# Minibinder design against a Roadblock/LAMTOR2 domain-containing protein

Target sequence: MNEITSTLNDYLVTTKSTSALILNGKGKLITSLHIDYGDSIAAMSAAILSMSEKFVSDLEKGSLKQLFLKTTEGVVIGNKINSSNFVIAFTKDGTNLGLLMRTTDELSAELGKNSLLK

Starting binder: QEVTVEEESPITFDEFIEELEELVEEPNTIVIVLKVPPDGDDDDDDDDDDNSRVILIYINLDGGELSINIKFYKFSN

The predicted pose of the binder on its target:
């Protein structure tokens, strides 16, 4: 768990993101940083991810790896870690979107090496 | 109330990011990106964006008019 939290914190600093969470495929919160009401946010995130996964699957475009959503107040970005787990981050700063997307890919790959997320 | 769907076309990551950055600056526009890894079980490495597919969806509400645009891209070198 300390490794996971350290990895998330480094990601938040690099991308100037405000908060992040990890959830499983049933929408349960595994861990979070800087989030009040993390259980509710994890459940909502799971719903969005499930709809997105079905969308790409029904269009026969494969399986979802990354979701990016722009809002009026910032960005929600998420990556599949493995078949069971997802990481979601929230940022108010959308000025370097290439860095954000690539760093989030790297985050999920790093988290996928952690035995606690298997 | 207009939906536009474009067929898959090639794009580089840098070109895609340029388009994305323009879209996120537009007021009253919701932007959704769905990224999908390359075909099936080709796993020479998972950190390469080559041949990834992306679905770009942007929804604009301007003066009560709703427009939905769906673009399919395949990343190229």
């Amino acid at each position: 768990m300390n490794e996971i939290t350290s990895t998330l914190n480094d990601y938040l600093v690099t991308t100037k993101s405000t908060s992040a969470l990890i959830l499983n495929g049933k929408g349960k919160l595994i861990t979070s940083l800087h989030i009040d009401y993390g259980d509710s946010i994890a459940a909502m995130s799971a719903a969005i991810l499930s709809m997105s996964e079905k969308f790409v699957s029904d269009l026969e475009k494969g399986s979802l790896k990354q979701l990016f959503l722009k809002t009026t107040e910032g960005v929600v970005i998420g990556n599949k870690i493995n078949s069971s787990n997802f990481v979601i981050a929230f940022t108010k700063d959308g000025t370097n979107l290439g860095l954000l997307m690539r760093t989030t890919d790297e985050l999920s790959a790093e988290l996928g090496k952690n035995s606690l997320l298997k | 109330q207009e939906v536009t769907v474009e067929e898959e076309s090639p794009i580089t990551f840098d070109e895609f990011i340029e388009e994305l950055e323009e879209l996120v600056e537009e007021p009253n526009t919701i932007v959704i990106v769905l990224k999908v890894p390359p075909d099936g079980d080709d796993d020479d490495d998972d950190d390469d964006d080559d041949n990834s597919r992306v679905i770009l969806i942007y929804i604009n509400l301007d003066g009560g008019e709703l427009s939905i645009n769906i673009k399919f891209y395949k990343f190229s070198n």

All structures and binding effects described here are predicted by computation, and none has been measured.

## Helix 1 and the pairing strand

The first mutant changes binder glutamate 21 to glutamine and glutamate 26 to lysine, and is expected to leave affinity about the same. In helix 1, Gln21 still rests against target Leu97 and adds hydrogen bonds to the target backbone at Gly94 and Leu97. Loop residue 26 loses its backbone hydrogen bond to target Lys70, so gain and loss may cancel. The starting design remains the current lead.

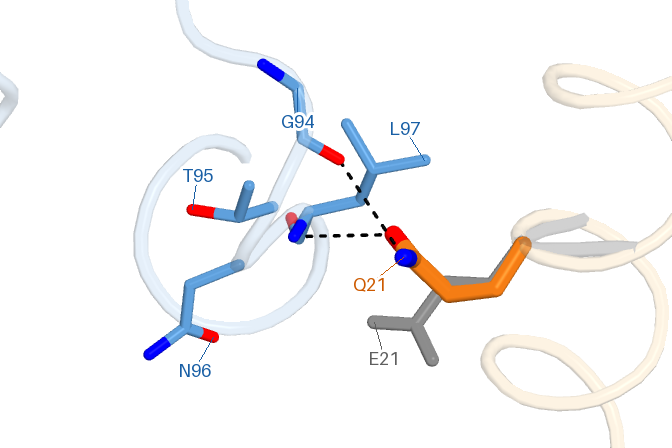
Binder glutamate 21 (gray) to glutamine (orange), with target Gly94, Thr95, Asn96 and Leu97 in blue. Only one of the repeated predictions is pictured each time, with dashes for its possible hydrogen bonds; the text goes by what most predictions agree on, which may be fewer bonds.

Changing binder phenylalanine 16 to methionine and valine 33 to methionine is predicted to destabilize the complex. Met16 only grazes target Met101, which the ring packed against. Met33, in strand 3, keeps its backbone pairing with target Phe68 and reaches target Gln66, but binder Leu20 loses target Leu97. The flexible side chains may seat the helix less well, and neither is kept.

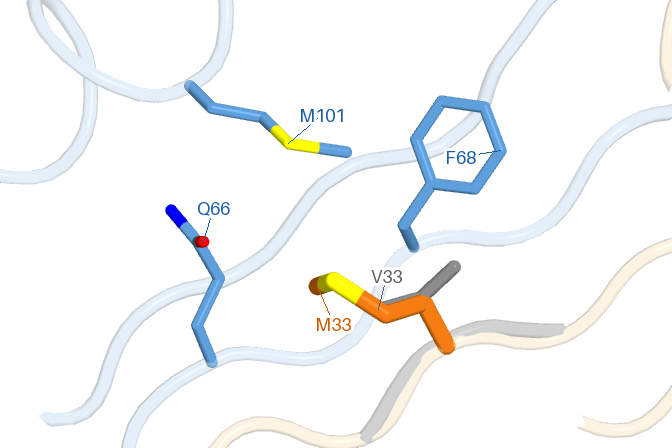
Binder valine 33 to methionine, with target Gln66, Phe68 and Met101.

A mutant taking binder leucine 34 to phenylalanine and proline 37 to glutamine is predicted to stabilize the complex, and becomes the current lead. Phe34 retains the contacts with target Phe55, Val56, Leu64 and Leu67 and extends to Ser52, plausibly filling this hydrophobic patch better. Gln37 stays against target Lys65 and gains a backbone hydrogen bond with target Ser63. Unlike proline it has a backbone NH, which may let strand 3 pair further. Either substitution could supply the benefit.

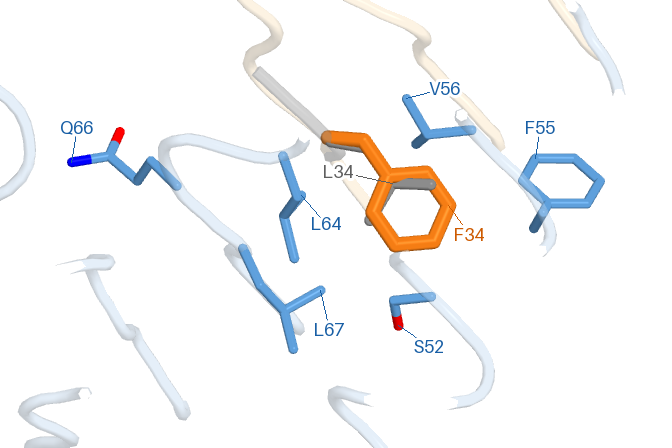
Binder leucine 34 to phenylalanine, with target Ser52, Phe55, Val56, Leu64 and Leu67.

## The flanks around target Lys61 and Gly98

With binder aspartate 39 changed to leucine and isoleucine 57 to methionine, predicted affinity holds steady and the lead is unchanged. Loop residue 39 now lies against target Lys61 as well as Gly62, while Met57 in strand 4 meets target Phe55 as isoleucine does.

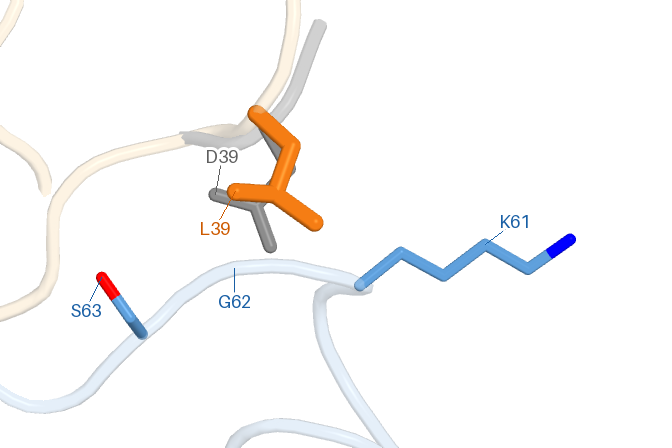
Binder aspartate 39 to leucine, with target Lys61, Gly62 and Ser63.

The binder substitutions phenylalanine 16 to tryptophan and phenylalanine 72 to tryptophan are expected to reduce affinity, and are dropped. Trp16 still contacts target Met101. Trp72, in strand 5, keeps target Lys61 but loses Leu59, and binder Leu20 parts from target Phe68. The larger rings may disturb nearby hydrophobic packing.

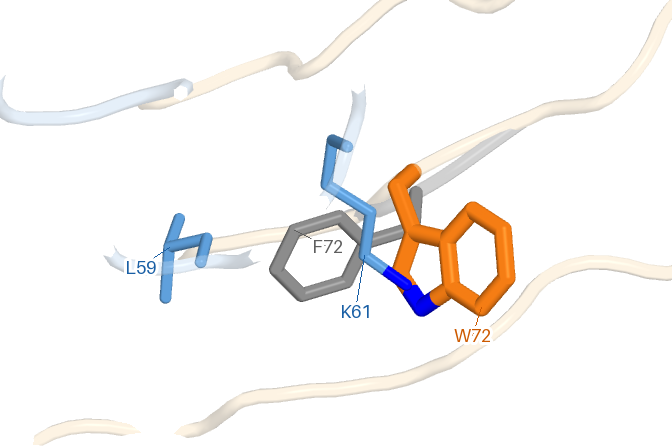
Binder phenylalanine 72 to tryptophan, with target Leu59 and Lys61.

Taking binder isoleucine 17 to glutamate and proline 38 to valine is predicted to destabilize the complex greatly, so the lead stands. Ile17 sits against target Gly98, whereas Glu17 merely brushes it and target Asn96. Binder Phe13 also loses target Gly98 and Arg102, and binder Phe16 loses target Met101. Loop residue 38 makes little contact in either form. This suggests, without isolating the cause, that a charge is poorly tolerated where the helix approaches the glycine.

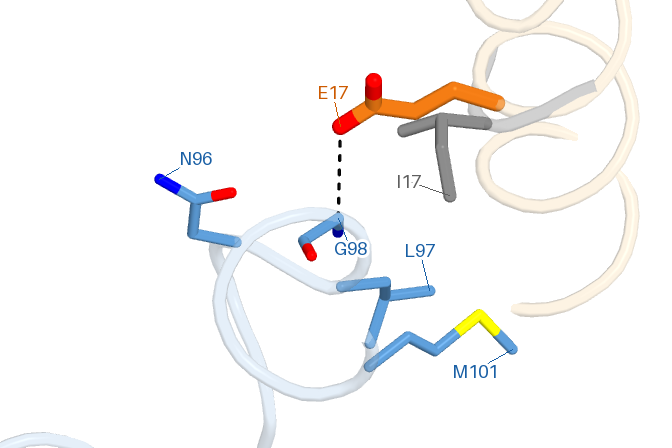
Binder isoleucine 17 to glutamate, with target Asn96, Leu97, Gly98 and Met101.

Binder glutamate 8 to proline, paired with phenylalanine 72 to tyrosine, has little predicted effect on stability and is not adopted. Loop residue 8 gives up only a glancing contact with target Lys61. Tyr72 keeps that lysine and loses target Leu59, as tryptophan does, so the Leu59 contact appears dispensable.

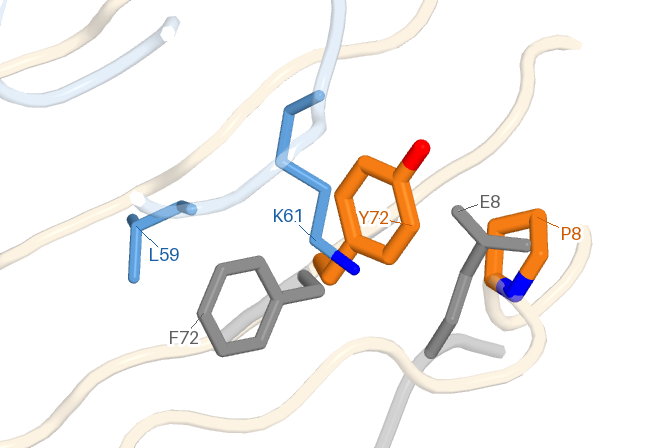
Binder phenylalanine 72 to tyrosine and glutamate 8 to proline, with target Leu59 and Lys61.

## The end of helix 1 and the length of strand 3

When binder glutamate 21 goes to isoleucine and glutamate 25 to glutamine, affinity is expected to stay level, and the lead is retained. In the current lead, Glu21 both packs against target Leu97 and hydrogen bonds to its backbone, whereas Ile21 hardly reaches it. Binder residue 25 has no lasting target contact either way.

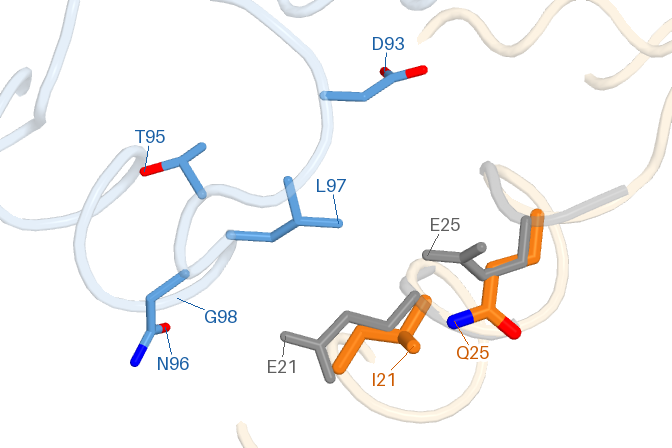
Binder glutamate 21 to isoleucine and glutamate 25 to glutamine, with target Asp93 and Thr95 through Gly98.

Changing binder glutamine 37 to valine and glutamate 65 to serine is predicted to be neutral, and neither is carried forward. Val37 preserves the backbone bond with target Ser63 and the contact with target Lys65, so these do not require glutamine. Binder residue 65 stays clear of the interface. Binder Asp39 gains a hydrogen bond to target Ser63 and binder Ile55 meets target Val56, without evident benefit.

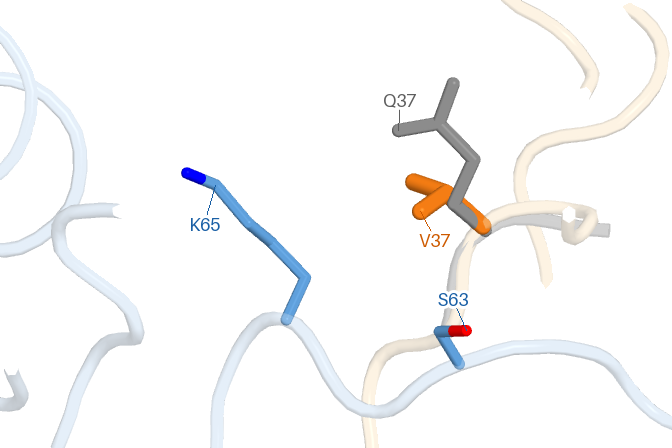
Binder glutamine 37 to valine, with target Ser63 and Lys65.

The mutant combining binder isoleucine 17 to serine and isoleucine 32 to asparagine is expected to reduce affinity sharply, and is set aside. Ser17 scarcely reaches target Gly98. Asn32 still lies against target Leu69, but offers it a polar amide in place of a hydrocarbon. New contacts from binder Phe13 to target Met101 and binder Ile55 to target Val56 do not compensate. Lost hydrophobic packing at either substituted position is a plausible cause.

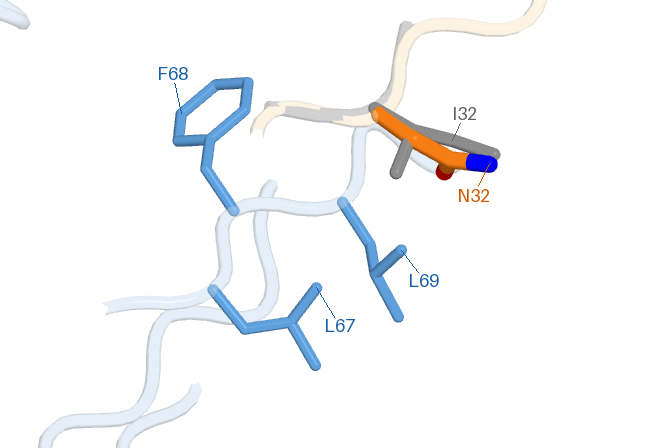
Binder isoleucine 32 to asparagine, with target Leu67, Phe68 and Leu69.

Binder valine 24 to threonine, together with glutamine 37 to valine, leaves predicted stability about the same and does not replace the lead. Threonine has nearly valine's shape and keeps the contacts with target Phe68, Lys70 and Leu97. Val37 loses target Lys65 here but still pairs with target Ser63, to which binder Asp39 adds hydrogen bonds.

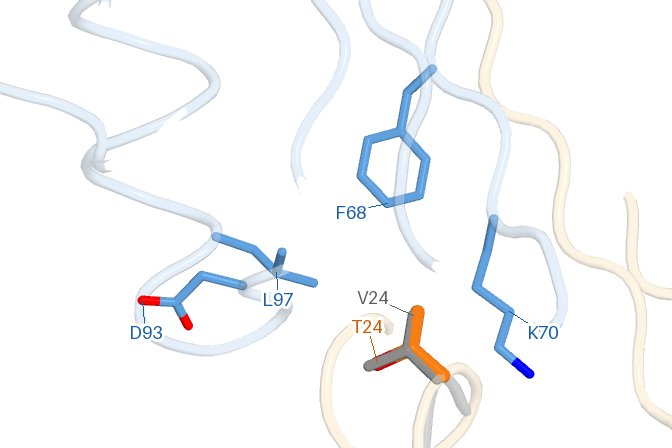
Binder valine 24 to threonine, with target Phe68, Lys70, Asp93 and Leu97.

Changing binder valine 33 to tryptophan and aspartate 39 to serine is predicted to destabilize the complex, and the lead stays. Trp33 retains valine's contacts with target Phe68 and Met101 and adds a hydrogen bond to target Gln66. However, binder Leu20 and Val24 both lose target Phe68, and Ser39 has only a faint contact with target Gly62. The bulky indole may crowd helix 1 away from the target's ring.

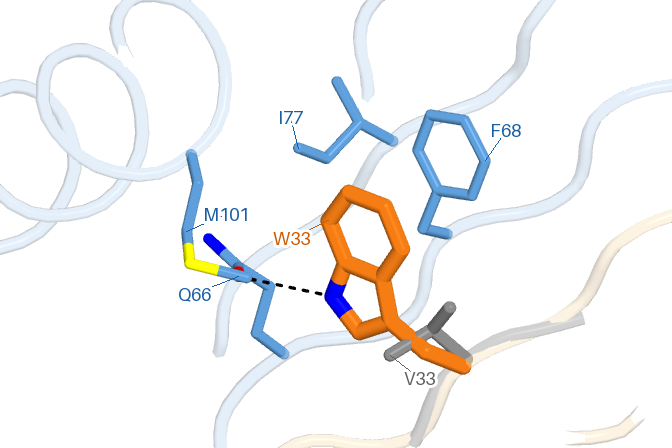
Binder valine 33 to tryptophan, with target Gln66, Phe68, Ile77 and Met101.

## The rims near target Lys61 and Leu97

Binder glutamate 2 to lysine with valine 36 to alanine is expected to enhance affinity, making this mutant the current lead. Residue 2 has no persistent target contact before or after. Ala36 keeps target Lys61 but gives up Val56 and Ser63. Meanwhile, binder Glu8 forms a salt bridge with target Lys61 and binder Arg53 packs against it, although binder Lys35 comes near the like charge of target Lys65. The smaller side chain may let its neighbors settle around Lys61, but the charge reversal at position 2 could also contribute.

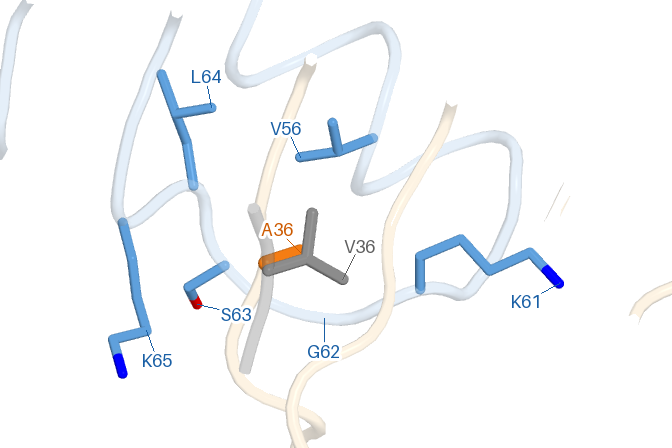
Binder valine 36 to alanine, with target Val56 and Lys61 through Lys65.

For binder glutamine 37 to valine plus aspartate 48 to proline, no real change in affinity is predicted, and the lead holds. Val37 maintains the contacts with target Ser63 and Lys65, and loop residue 48 stays off the target. Binder Asp49 gains a salt bridge with target Arg102 and binder Lys35 no longer sits close to target Lys65, yet these favorable-looking changes bring no net gain.

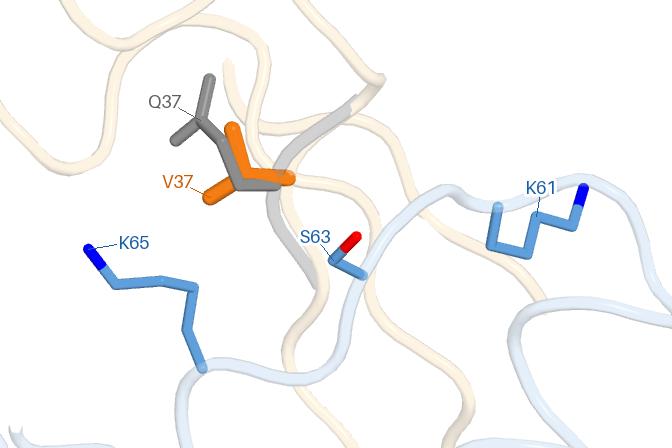
Binder glutamine 37 to valine, with target Lys61, Ser63 and Lys65.

Taking binder glutamate 21 to proline and alanine 36 to glycine is predicted to destabilize the complex severely, and both are discarded. Pro21 loses the hydrogen bond and most of the contact with target Leu97, while Gly36 leaves target Lys61 and just skims Gly62. The binder shifts, pairing its Asn28 and Thr29 with target Lys70, but loses its Glu8 salt bridge and its Phe13 contacts with target Gly98 and Arg102. Proline may distort the helix, and glycine may loosen the strand.

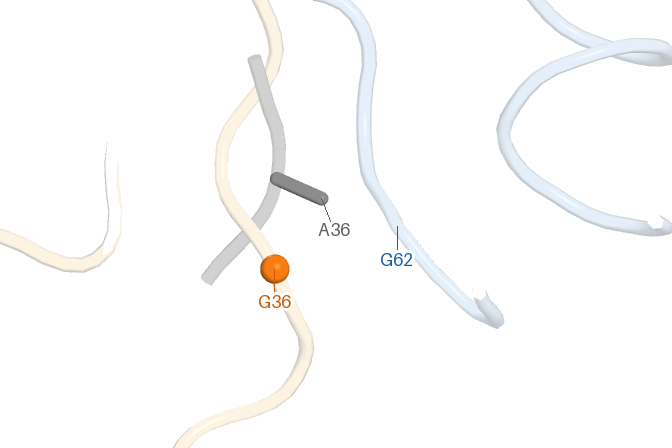
Binder alanine 36 to glycine near target Gly62, with the old binder laid onto the new pose.

Binder glutamate 8 to isoleucine with glutamate 21 to isoleucine is expected to reduce affinity greatly. Ile8 loses the salt bridge to target Lys61 and has no stable contact in its place. Ile21 packs against target Leu97 without the hydrogen bond. Since Ile21 is tolerated in an earlier mutant, the salt bridge is the likelier cause. The earlier tolerance of Pro8 fits too, because the lead at that stage has no such bridge to lose.

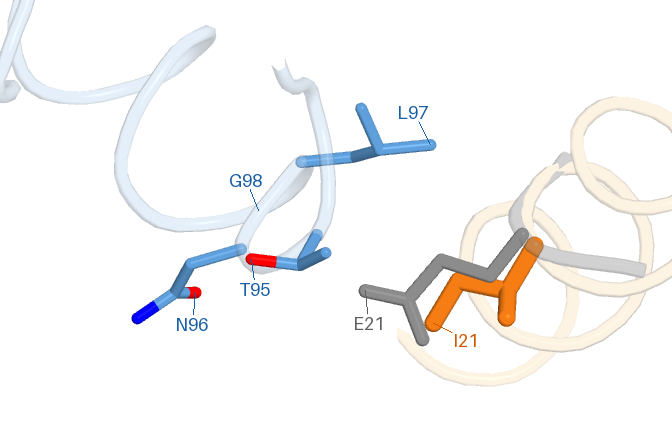
Binder glutamate 21 to isoleucine, with target Thr95, Asn96, Leu97 and Gly98.

## The whole interface

The best design carries glutamate 2 to lysine, leucine 34 to phenylalanine, valine 36 to alanine and proline 37 to glutamine. Together they are predicted to stabilize the complex relative to the start, and the interface is modelled with confidence.

Final binder: QKVTVEEESPITFDEFIEELEELVEEPNTIVIVFKAQPDGDDDDDDDDDDNSRVILIYINLDGGELSINIKFYKFSN

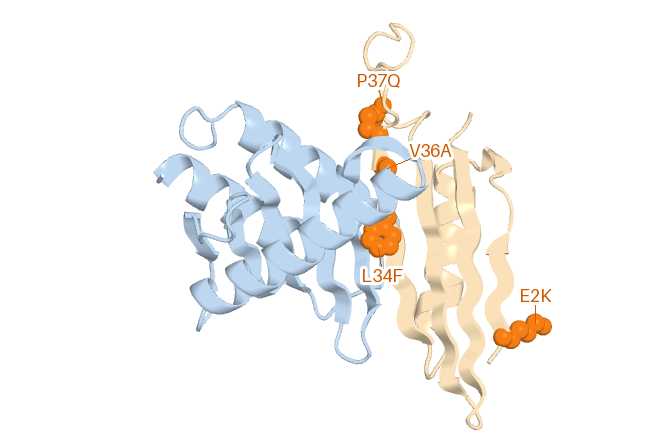
The final complex, with the target pale blue, the binder pale orange and side chains that differ from the start as orange spheres.

The predictions favor a binder whose strand 3 pairs with the target backbone from Ser63 to Lys70. Along that strand they favor a compact valine at 33, phenylalanine at 34 for the patch around target Phe55, alanine at 36, and a residue with a backbone NH, such as glutamine or valine, at 37. On helix 1 they favor keeping hydrophobic Phe13, Phe16, Ile17 and Leu20, with valine or threonine at 24, against the target surface around Phe68, Leu97, Gly98 and Met101. Binder Glu8 and Lys35 supply complementary charges for target Lys61 and Asp105, respectively.

The predictions disfavor mutants with polar residues at binder positions 17 and 32, bulkier side chains at 33, methionine or tryptophan at 16, proline at 21 with glycine at 36, or loss of Glu8 once its salt bridge has formed. Every substitution is tested alongside another, so these preferences for individual positions remain inferences.